# Nanobody substitutions against a DUF1036 domain

A tryptophan in a strand near the C-terminus stood out at this site on the DUF1036 domain-containing protein from a Hyphomicrobiales bacterium. All structures and binding outcomes here were predicted from modeled complexes, and none was measured.

Target sequence: MAVSTAVAMNITVSGARAELSVCNDSKSRIAVAVGYKEGEVWVTEGWWNLQPDTCEPILQPPLDERFYYLFARDWDTGGDWGGATPMCTQTKVFTIRGVKDCVSRGFIRSGYSEIDTGDAKSWTVRLSPKSGPDG

Starting nanobody: QVQLVESGGGLVQAGGSLRLSCAASGYTLSTPSTGWFRQAPGKEREGVAAMAPSESILLYADSVKGRFTISRDKGKNTVYLQMDSLKPEDTATYYCAARWSSRRAPRSYQWGQGTQVTVSS

This is the structural model for those sequences.
């Protein structure tokens, strides 16, 4: 016969907090943008600025999706880390809802890399130095 | 139609090292993302490490970060998983998987047959 009670203790014994971290393994200053789903809408957000050899948590729990997107820009050499998924960025700090029609909305279309977390609870993305002149 | 063949699994004592290989053969129009998954008896398959087509974006589950290193043989279709400081909880069947991502596909991969890694205490 349980009587209603206060919110006493919400001890969650389920393992690690789901979080996505990014490490800058390069010798350059970099800026990171991420794509994630919020409800039914894809959102891109930037910029997290990372010094060489540092790591930052970028997305905090709860991470309810398996797939996320990442783009990074190298401030010192002008290169990028990215992939084949077009989404939006802009030059200043941003949060952009929707990933279509970036240019007509006054944004930049940038190629994001798709990150498959594989349903692990916590992940680190390492951005390593690009090898060679042809990248 | 790509075939993936894993090798390098085995029995090793805790603290030891193994290097897994994933050799790809067959036609491909573009470089895939390649990764490693593992499944222990009675557990769900989980991702371990992955490499984007560019090779400069590497992904590690926090449970293995600092101990495992994914890499690729230059000029070849072989991806490696160097596993150092192995623990009994790393015991699992390890699978190589490749995914081509030109569009959002129904989260399917081309899988290898798996290779067993057993870490004894």
């Amino acid at each position: 016969m349980a009587v209603s009670t206060a919110v006493a203790m919400n001890i969650t014994v389920s393992g690690a907090r789901a979080e996505l971290s990014v490490c800058n393994d390069s010798k350059s200053r970099i800026a990171v943008a991420v794509g994630y789903k919020e409800g039914e809408v894809w959102v891109t957000e930037g910029w997290w600025n990372l010094q060489p050899d540092t790591c930052e948590p970028i997305l905090q729990p709860p991470l309810d999706e398996r797939f996320y997107y990442l783009f990074a820009r190298d401030w010192d050499t002008g290169g990028d880390w990215g992939g084949a998924t077009p989404m939006c960025t802009q030059t200043k700090v941003f949060t952009i809802r929707g990933v279509k029609d970036c240019v007509s909305r006054g944004f930049i279309r940038s190629g994001y890399s798709e990150i498959d977390t594989g349903d692990a609870k916590s992940w680190t993305v390492r951005l390593s130095p690009k090898s060679g002149p042809d990248g | 139609q790509v075939q993936l063949v894993e090798s390098g699994g085995g029995l090793v004592q805790a603290g030891g090292s193994l290097r897994l290989s994933c050799a790809a053969s067959g036609y491909t129009l573009s470089t895939p993302s390649t990764g490693w998954f593992r499944q222990a008896p009675g557990k769900e398959r989980e991702g371990v490490a992955a490499m984007a087509p560019s090779e400069s974006i590497l992904l590690y589950a926090d449970s293995v970060k600092g101990r495992f290193t994914i890499s690729r043989d230059k000029g070849k279709n072989t991806v490696y998983l160097q596993m150092d400081s192995l623990k009994p909880e790393d015991t699992a069947t390890y699978y190589c998987a490749a995914r081509w991502s030109s569009r959002r596909a129904p989260r399917s991969y081309q899988w290898g047959q798996g290779t067993q890694v057993t870490v004894s205490s």

Numbering is sequential along each chain, with no antibody scheme applied. In the starting model, the binder's CDR2 and adjoining framework paired backbone to backbone with target residues 122–128, a stretch that includes this tryptophan, Trp123. CDR3 reached target Phe67, Glu114 and Asp116. Each trial altered the running best, initially the starting nanobody.

## Trial 1: Ile57→Lys + Leu59→Arg

In the models, Ile57→Lys + Leu59→Arg appeared to compromise binding severely. In CDR2, Ile57 had rested against target Trp81, Gly82 and Leu127, and Leu59 against target Ile115, Trp123 and Val125. The variant could not be placed reliably. Positive charges probably suited these largely nonpolar surfaces poorly, though the two effects were inseparable.

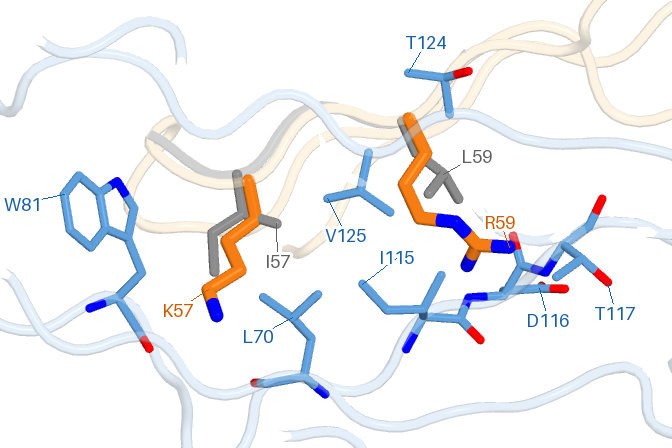
Ile57→Lys + Leu59→Arg overlaid on the earlier pose near target Trp81, Ile115 and Val125, with old side chains gray, new ones orange and target residues blue. Here and below, any dashes link polar atoms that lie close in one sampled model; the text counts only contacts that most of the models share.

## Trial 2: Arg107→Tyr + Tyr109→Asn

Compared with the running best, Arg107→Tyr + Tyr109→Asn produced far looser predicted binding. In CDR3, Arg107 had leaned on target Phe67, while Tyr109 hydrogen-bonded to target Asp116. No dependable pose emerged, so the lost charge and the shortened side chain both remained possible causes.

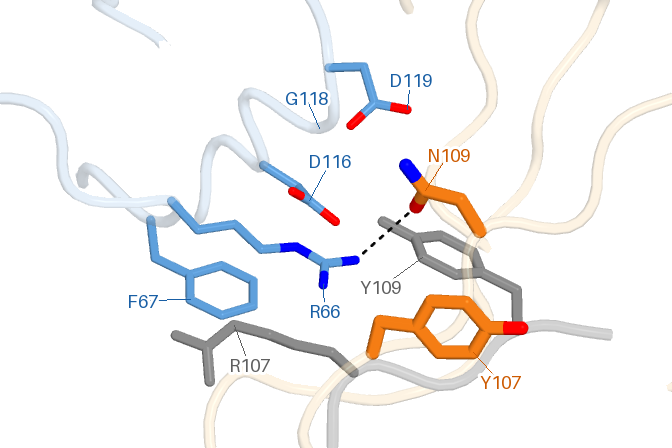
Arg107→Tyr + Tyr109→Asn near target Arg66, Phe67 and Asp116.

## Trial 3: Ile57→Asp

Ile57→Asp greatly weakened predicted affinity for the target. This substitution alone left the binder's position uncertain. A carboxylate is costly to strip of water, and it was probably a poor replacement for hydrocarbon against target Trp81 and Leu127.

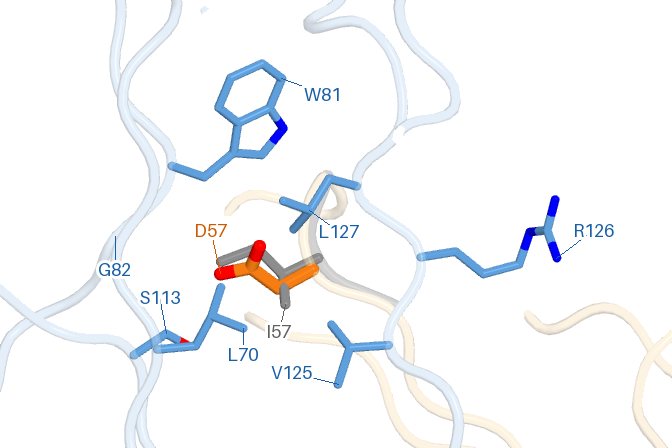
Ile57→Asp overlaid on the earlier pose near target Trp81, Gly82 and Leu127.

## Trial 4: Ser56→Asp

Ser56→Asp appeared to boost binding in the models, and it became the running best. The CDR2 serine had hydrogen-bonded to target Ser128 and touched target Lys130. Aspartate kept the Ser128 bonding and formed a salt bridge with Lys130. It also contacted target Trp81, including a hydrogen bond involving backbone. Unlike position 57, this position offered an acid a positive partner, which plausibly explained the gain.

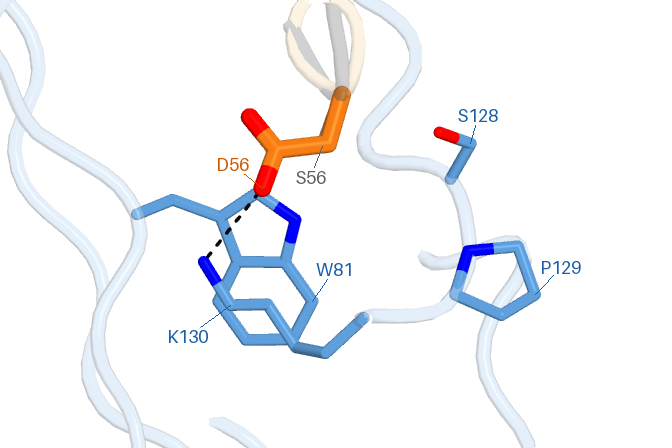
Ser56→Asp with target Trp81, Ser128 and Lys130.

## Trial 5: Leu58→Thr + Leu59→Val

Leu58→Thr + Leu59→Val produced tighter predicted binding than the running best, and both were carried forward. Position 58 kept its backbone pairing with target Arg126. Where Leu59 had touched target Ile115 and Trp123, valine touched Ile115 and Val125, and the binder's Asp56 lost its hydrogen bond to target Trp81. The contacts showed no clear advantage, but β-branched residues favor extended backbones and may have steadied the paired strand.

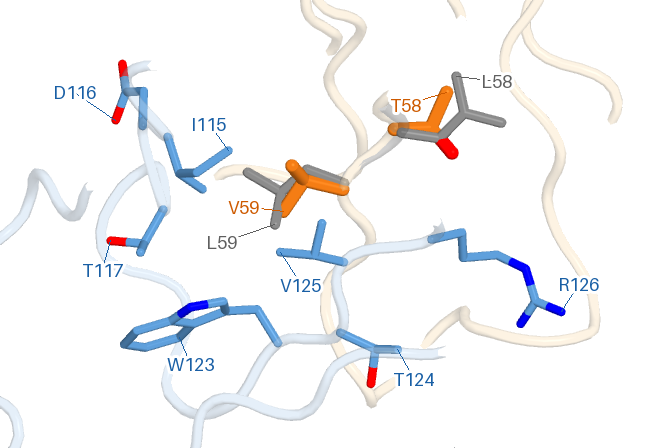
Leu58→Thr + Leu59→Val with target Ile115, Trp123, Val125 and Arg126.

## Trial 6: Arg99→Lys

Arg99→Lys lowered predicted affinity. Both side chains formed a salt bridge from CDR3 to target Glu114, so the contacts did not explain the drop. Arginine's broad guanidinium group may have engaged the acid better than lysine's single amine.

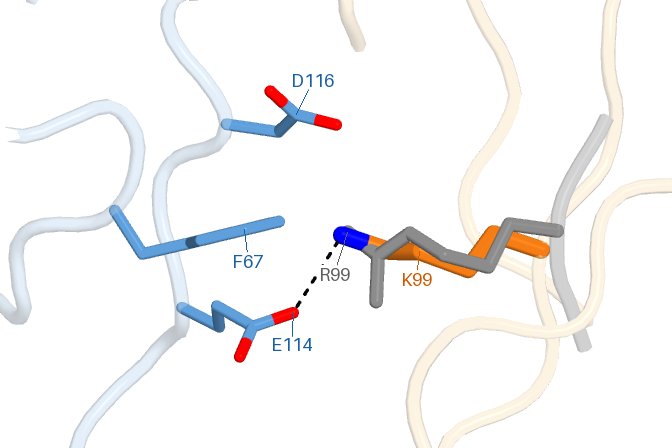
Arg99→Lys with target Phe67, Glu114 and Asp116.

## Trial 7: Arg107→Ile

According to the prediction, Arg107→Ile compromised binding. In the running best, Arg107 lay against target Phe67, hydrogen-bonded to target Tyr69 and formed a salt bridge with target Glu114. Isoleucine preserved only the Phe67 contact, suggesting that the arginine's charged tip mattered.

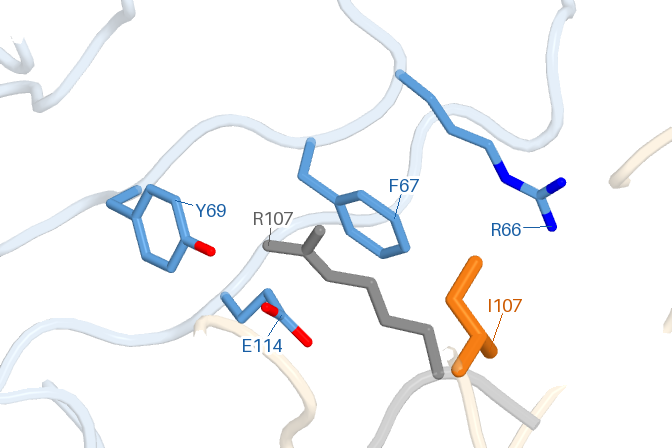
Arg107→Ile with target Phe67, Tyr69 and Glu114.

## Trial 8: Thr58→Pro + Val59→Ser

Against the running best, Thr58→Pro + Val59→Ser gave looser modeled binding. Proline retained the backbone bond to target Arg126 and added packing there. Serine kept touching target Val125 and gained contact and a hydrogen bond with target Trp123, which the binder's Ala61 now also touched, but it lost target Ile115. Reduced nonpolar cover or proline's constrained backbone could have outweighed the additions.

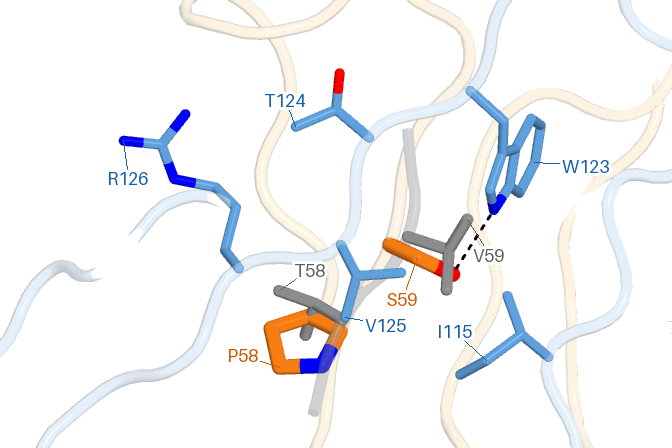
Thr58→Pro + Val59→Ser with target Ile115, Trp123, Val125 and Arg126.

## Trial 9: Ala52→Asn + Pro106→Gly

Ala52→Asn + Pro106→Gly improved predicted affinity, and the pair joined the running best. In CDR2, Ala52 had grazed target Ser113, and asparagine grazed target Gly82 as well. Position 106 in CDR3 had no persistent contact before or after. The binder's Asp56 regained its hydrogen bond to target Trp81. An indirect change in loop shape was plausible, but neither substitution could be credited alone.

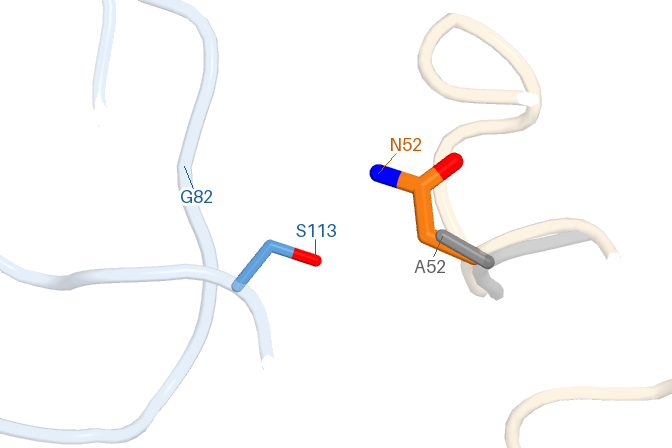
Ala52→Asn with target Gly82 and Ser113.

## Trial 10: Glu55→Gln

Glu55→Gln appeared to be neutral for modeled binding and was not kept. Neither side chain at this CDR2 position held lasting contact with the target, consistent with its charge mattering little.

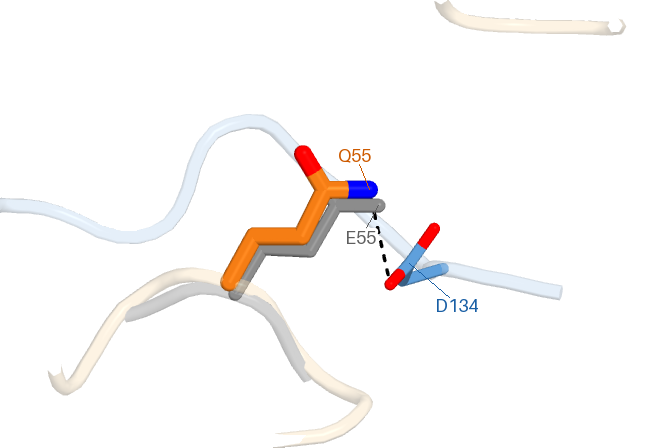
Glu55→Gln with target Asp134.

## Trial 11: Val59→Leu + Arg99→Lys

Val59→Leu + Arg99→Lys loosened predicted binding relative to the running best. Leucine matched valine's contacts, now target Ile115, Trp123 and Val125. By this stage Arg99 bridged target Glu114 and Asp116, bonded to the Glu114 backbone and touched target Phe67. Lysine kept only the Glu114 salt bridge, and the binder's Asp56 lost its bond to target Trp81. Trial 6 made lysine a likely contributor, without clearing leucine.

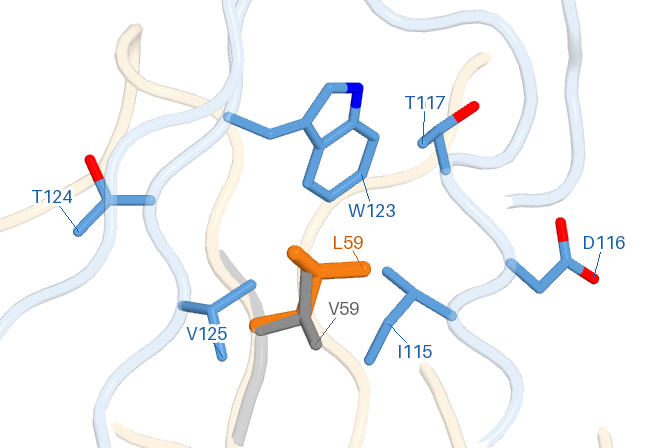
Val59→Leu with target Ile115, Trp123 and Val125.

## Trial 12: Val59→Trp

Val59→Trp weakened computed affinity for the target. Tryptophan touched the same nonpolar residues as valine and added a hydrogen bond to the backbone of target Asp116. However, the binder's Arg99 lost contact with target Phe67, so the bulky ring may have disturbed the neighboring CDR3 interactions.

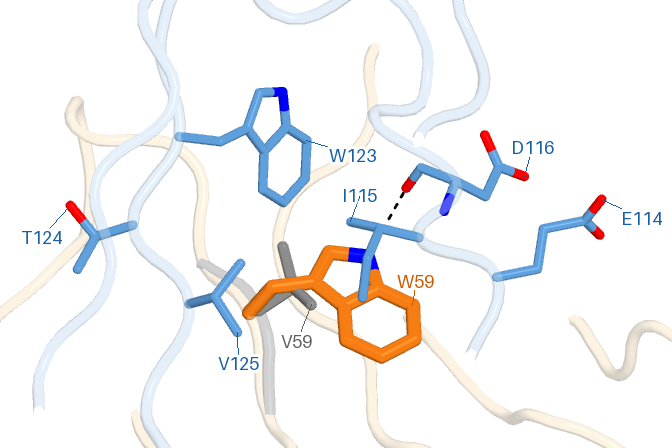
Val59→Trp with target Ile115, Asp116, Trp123 and Val125.

## Trial 13: Ile57→Thr

In the models, Ile57→Thr appeared to impair binding drastically. Isoleucine had nestled against target Trp81 and Leu127, whereas the variant had no credible placement. Threonine is also β-branched but smaller and polar, suggesting that branching could not stand in for nonpolar surface.

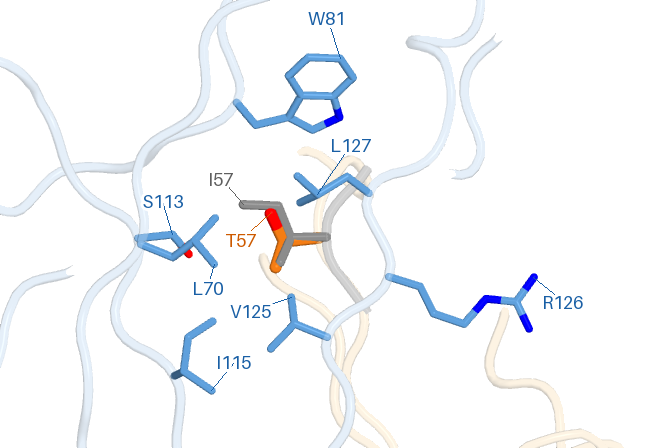
Ile57→Thr overlaid on the earlier pose near target Trp81 and Leu127.

## Trial 14: Ile57→Phe + Tyr109→Phe

Ile57→Phe + Tyr109→Phe produced much looser predicted binding than the running best. No trustworthy complex resulted. A rigid ring at 57 may have fitted poorly beside target Trp81 and Leu127, while phenylalanine at 109 lacked the hydroxyl of a tyrosine that had hydrogen-bonded to target Arg66 and Asp116. Either change could have been responsible.

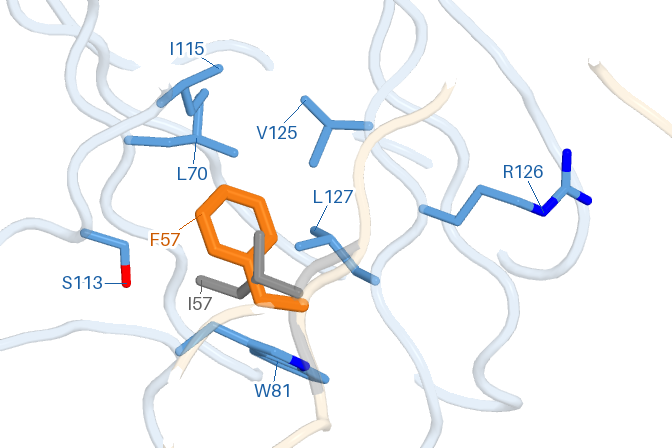
Ile57→Phe with target Trp81, Val125 and Leu127.

## Trial 15: Trp100→His + Arg107→Phe

Trp100→His + Arg107→Phe sharply reduced predicted affinity. Position 100 in CDR3 stayed without stable target contact. Phe107 still touched target Phe67 but gave up the bonds to target Tyr69 and Glu114. The binder's Phe37, Arg99 and Ser101 lost contacts with target Gly118, Phe67 and Glu114, respectively, while its Arg103 newly touched target Thr85. This suggested a wider rearrangement, to which either substitution could have contributed.

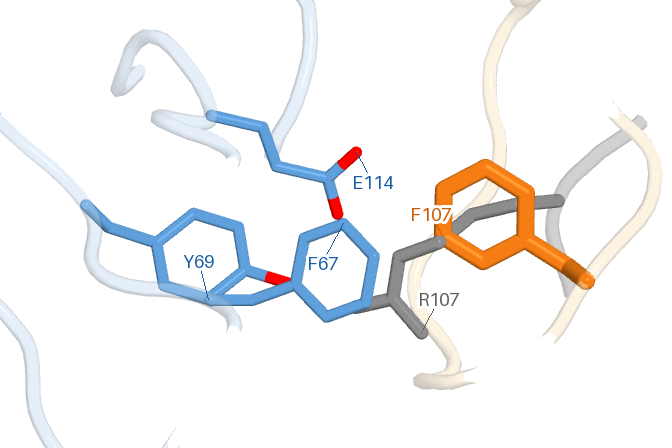
Arg107→Phe with target Phe67, Tyr69 and Glu114.

## Trial 16: Thr58→Ile + Arg107→Ser

Thr58→Ile + Arg107→Ser appeared to compromise modeled binding heavily. Isoleucine maintained the backbone pairing with target Arg126, but serine held none of Arg107's contacts. The binder's Arg99 also lost its salt bridge to target Asp116, and its Ser101 lost a hydrogen bond to target Glu114. These losses pointed toward position 107, although this trial did not isolate it.

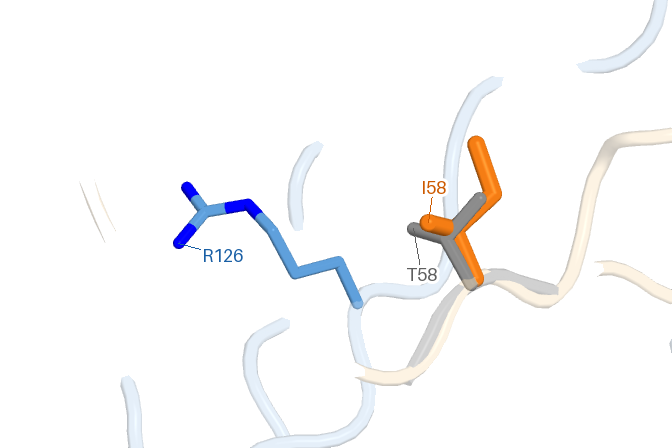
Thr58→Ile with target Arg126.

## Trial 17: Val59→Leu + Arg99→Phe

Compared with the running best, Val59→Leu + Arg99→Phe gave looser predicted binding. Leucine again preserved valine's contacts. Phenylalanine only brushed target Asp116, losing arginine's interactions with it and with target Glu114 and Phe67. An uncharged ring probably could not satisfy this acidic patch, though leucine's share was unresolved.

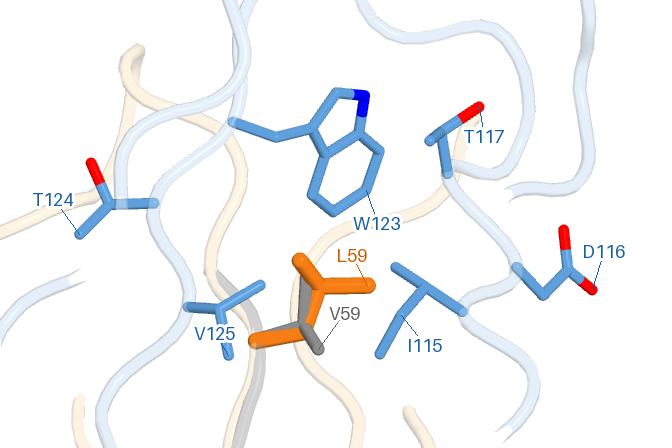
Val59→Leu with target Ile115, Trp123 and Val125.

## The best design and the target's preferences

The best design came from trial 9 and carried Ala52→Asn + Ser56→Asp + Leu58→Thr + Leu59→Val + Pro106→Gly. Its predicted binding was far better than the starting nanobody's, and its interface was modeled with confidence.

Final nanobody: QVQLVESGGGLVQAGGSLRLSCAASGYTLSTPSTGWFRQAPGKEREGVAAMNPSEDITVYADSVKGRFTISRDKGKNTVYLQMDSLKPEDTATYYCAARWSSRRAGRSYQWGQGTQVTVSS

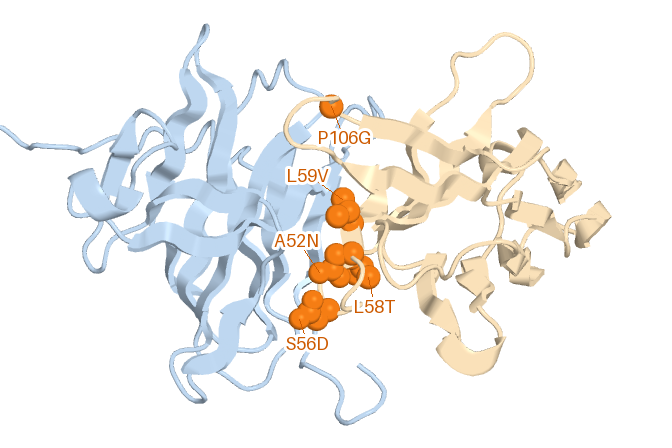
The whole final complex, with the target pale blue, the binder pale orange and side chains that differ from the start as orange spheres.

The predictions favored a binder strand paired with target residues 122–128, through the backbones of Asp56, Thr58, Tyr60 and Asp62. Binder Phe37, Gly47, Ala61 and Lys65 added framework contacts, though no framework position was varied.

Along that strand, the models preferred an acid at 56 facing target Lys130, isoleucine at 57 against target Trp81 and Leu127, and a compact nonpolar residue at 59 over target Ile115, Trp123 and Val125. Thr58 with Val59, and Asn52 with Gly106, were supported only as pairs.

In CDR3, the predictions favored arginine at both 99 and 107, combining packing on target Phe67 with salt bridges to Glu114 and, for Arg99, Asp116. Tyr109 hydrogen-bonded to target Arg66 and Asp116 but was never changed alone. The models argued against polar or charged residues at 57, a bulky ring at 59, and replacing either arginine, even with lysine at 99.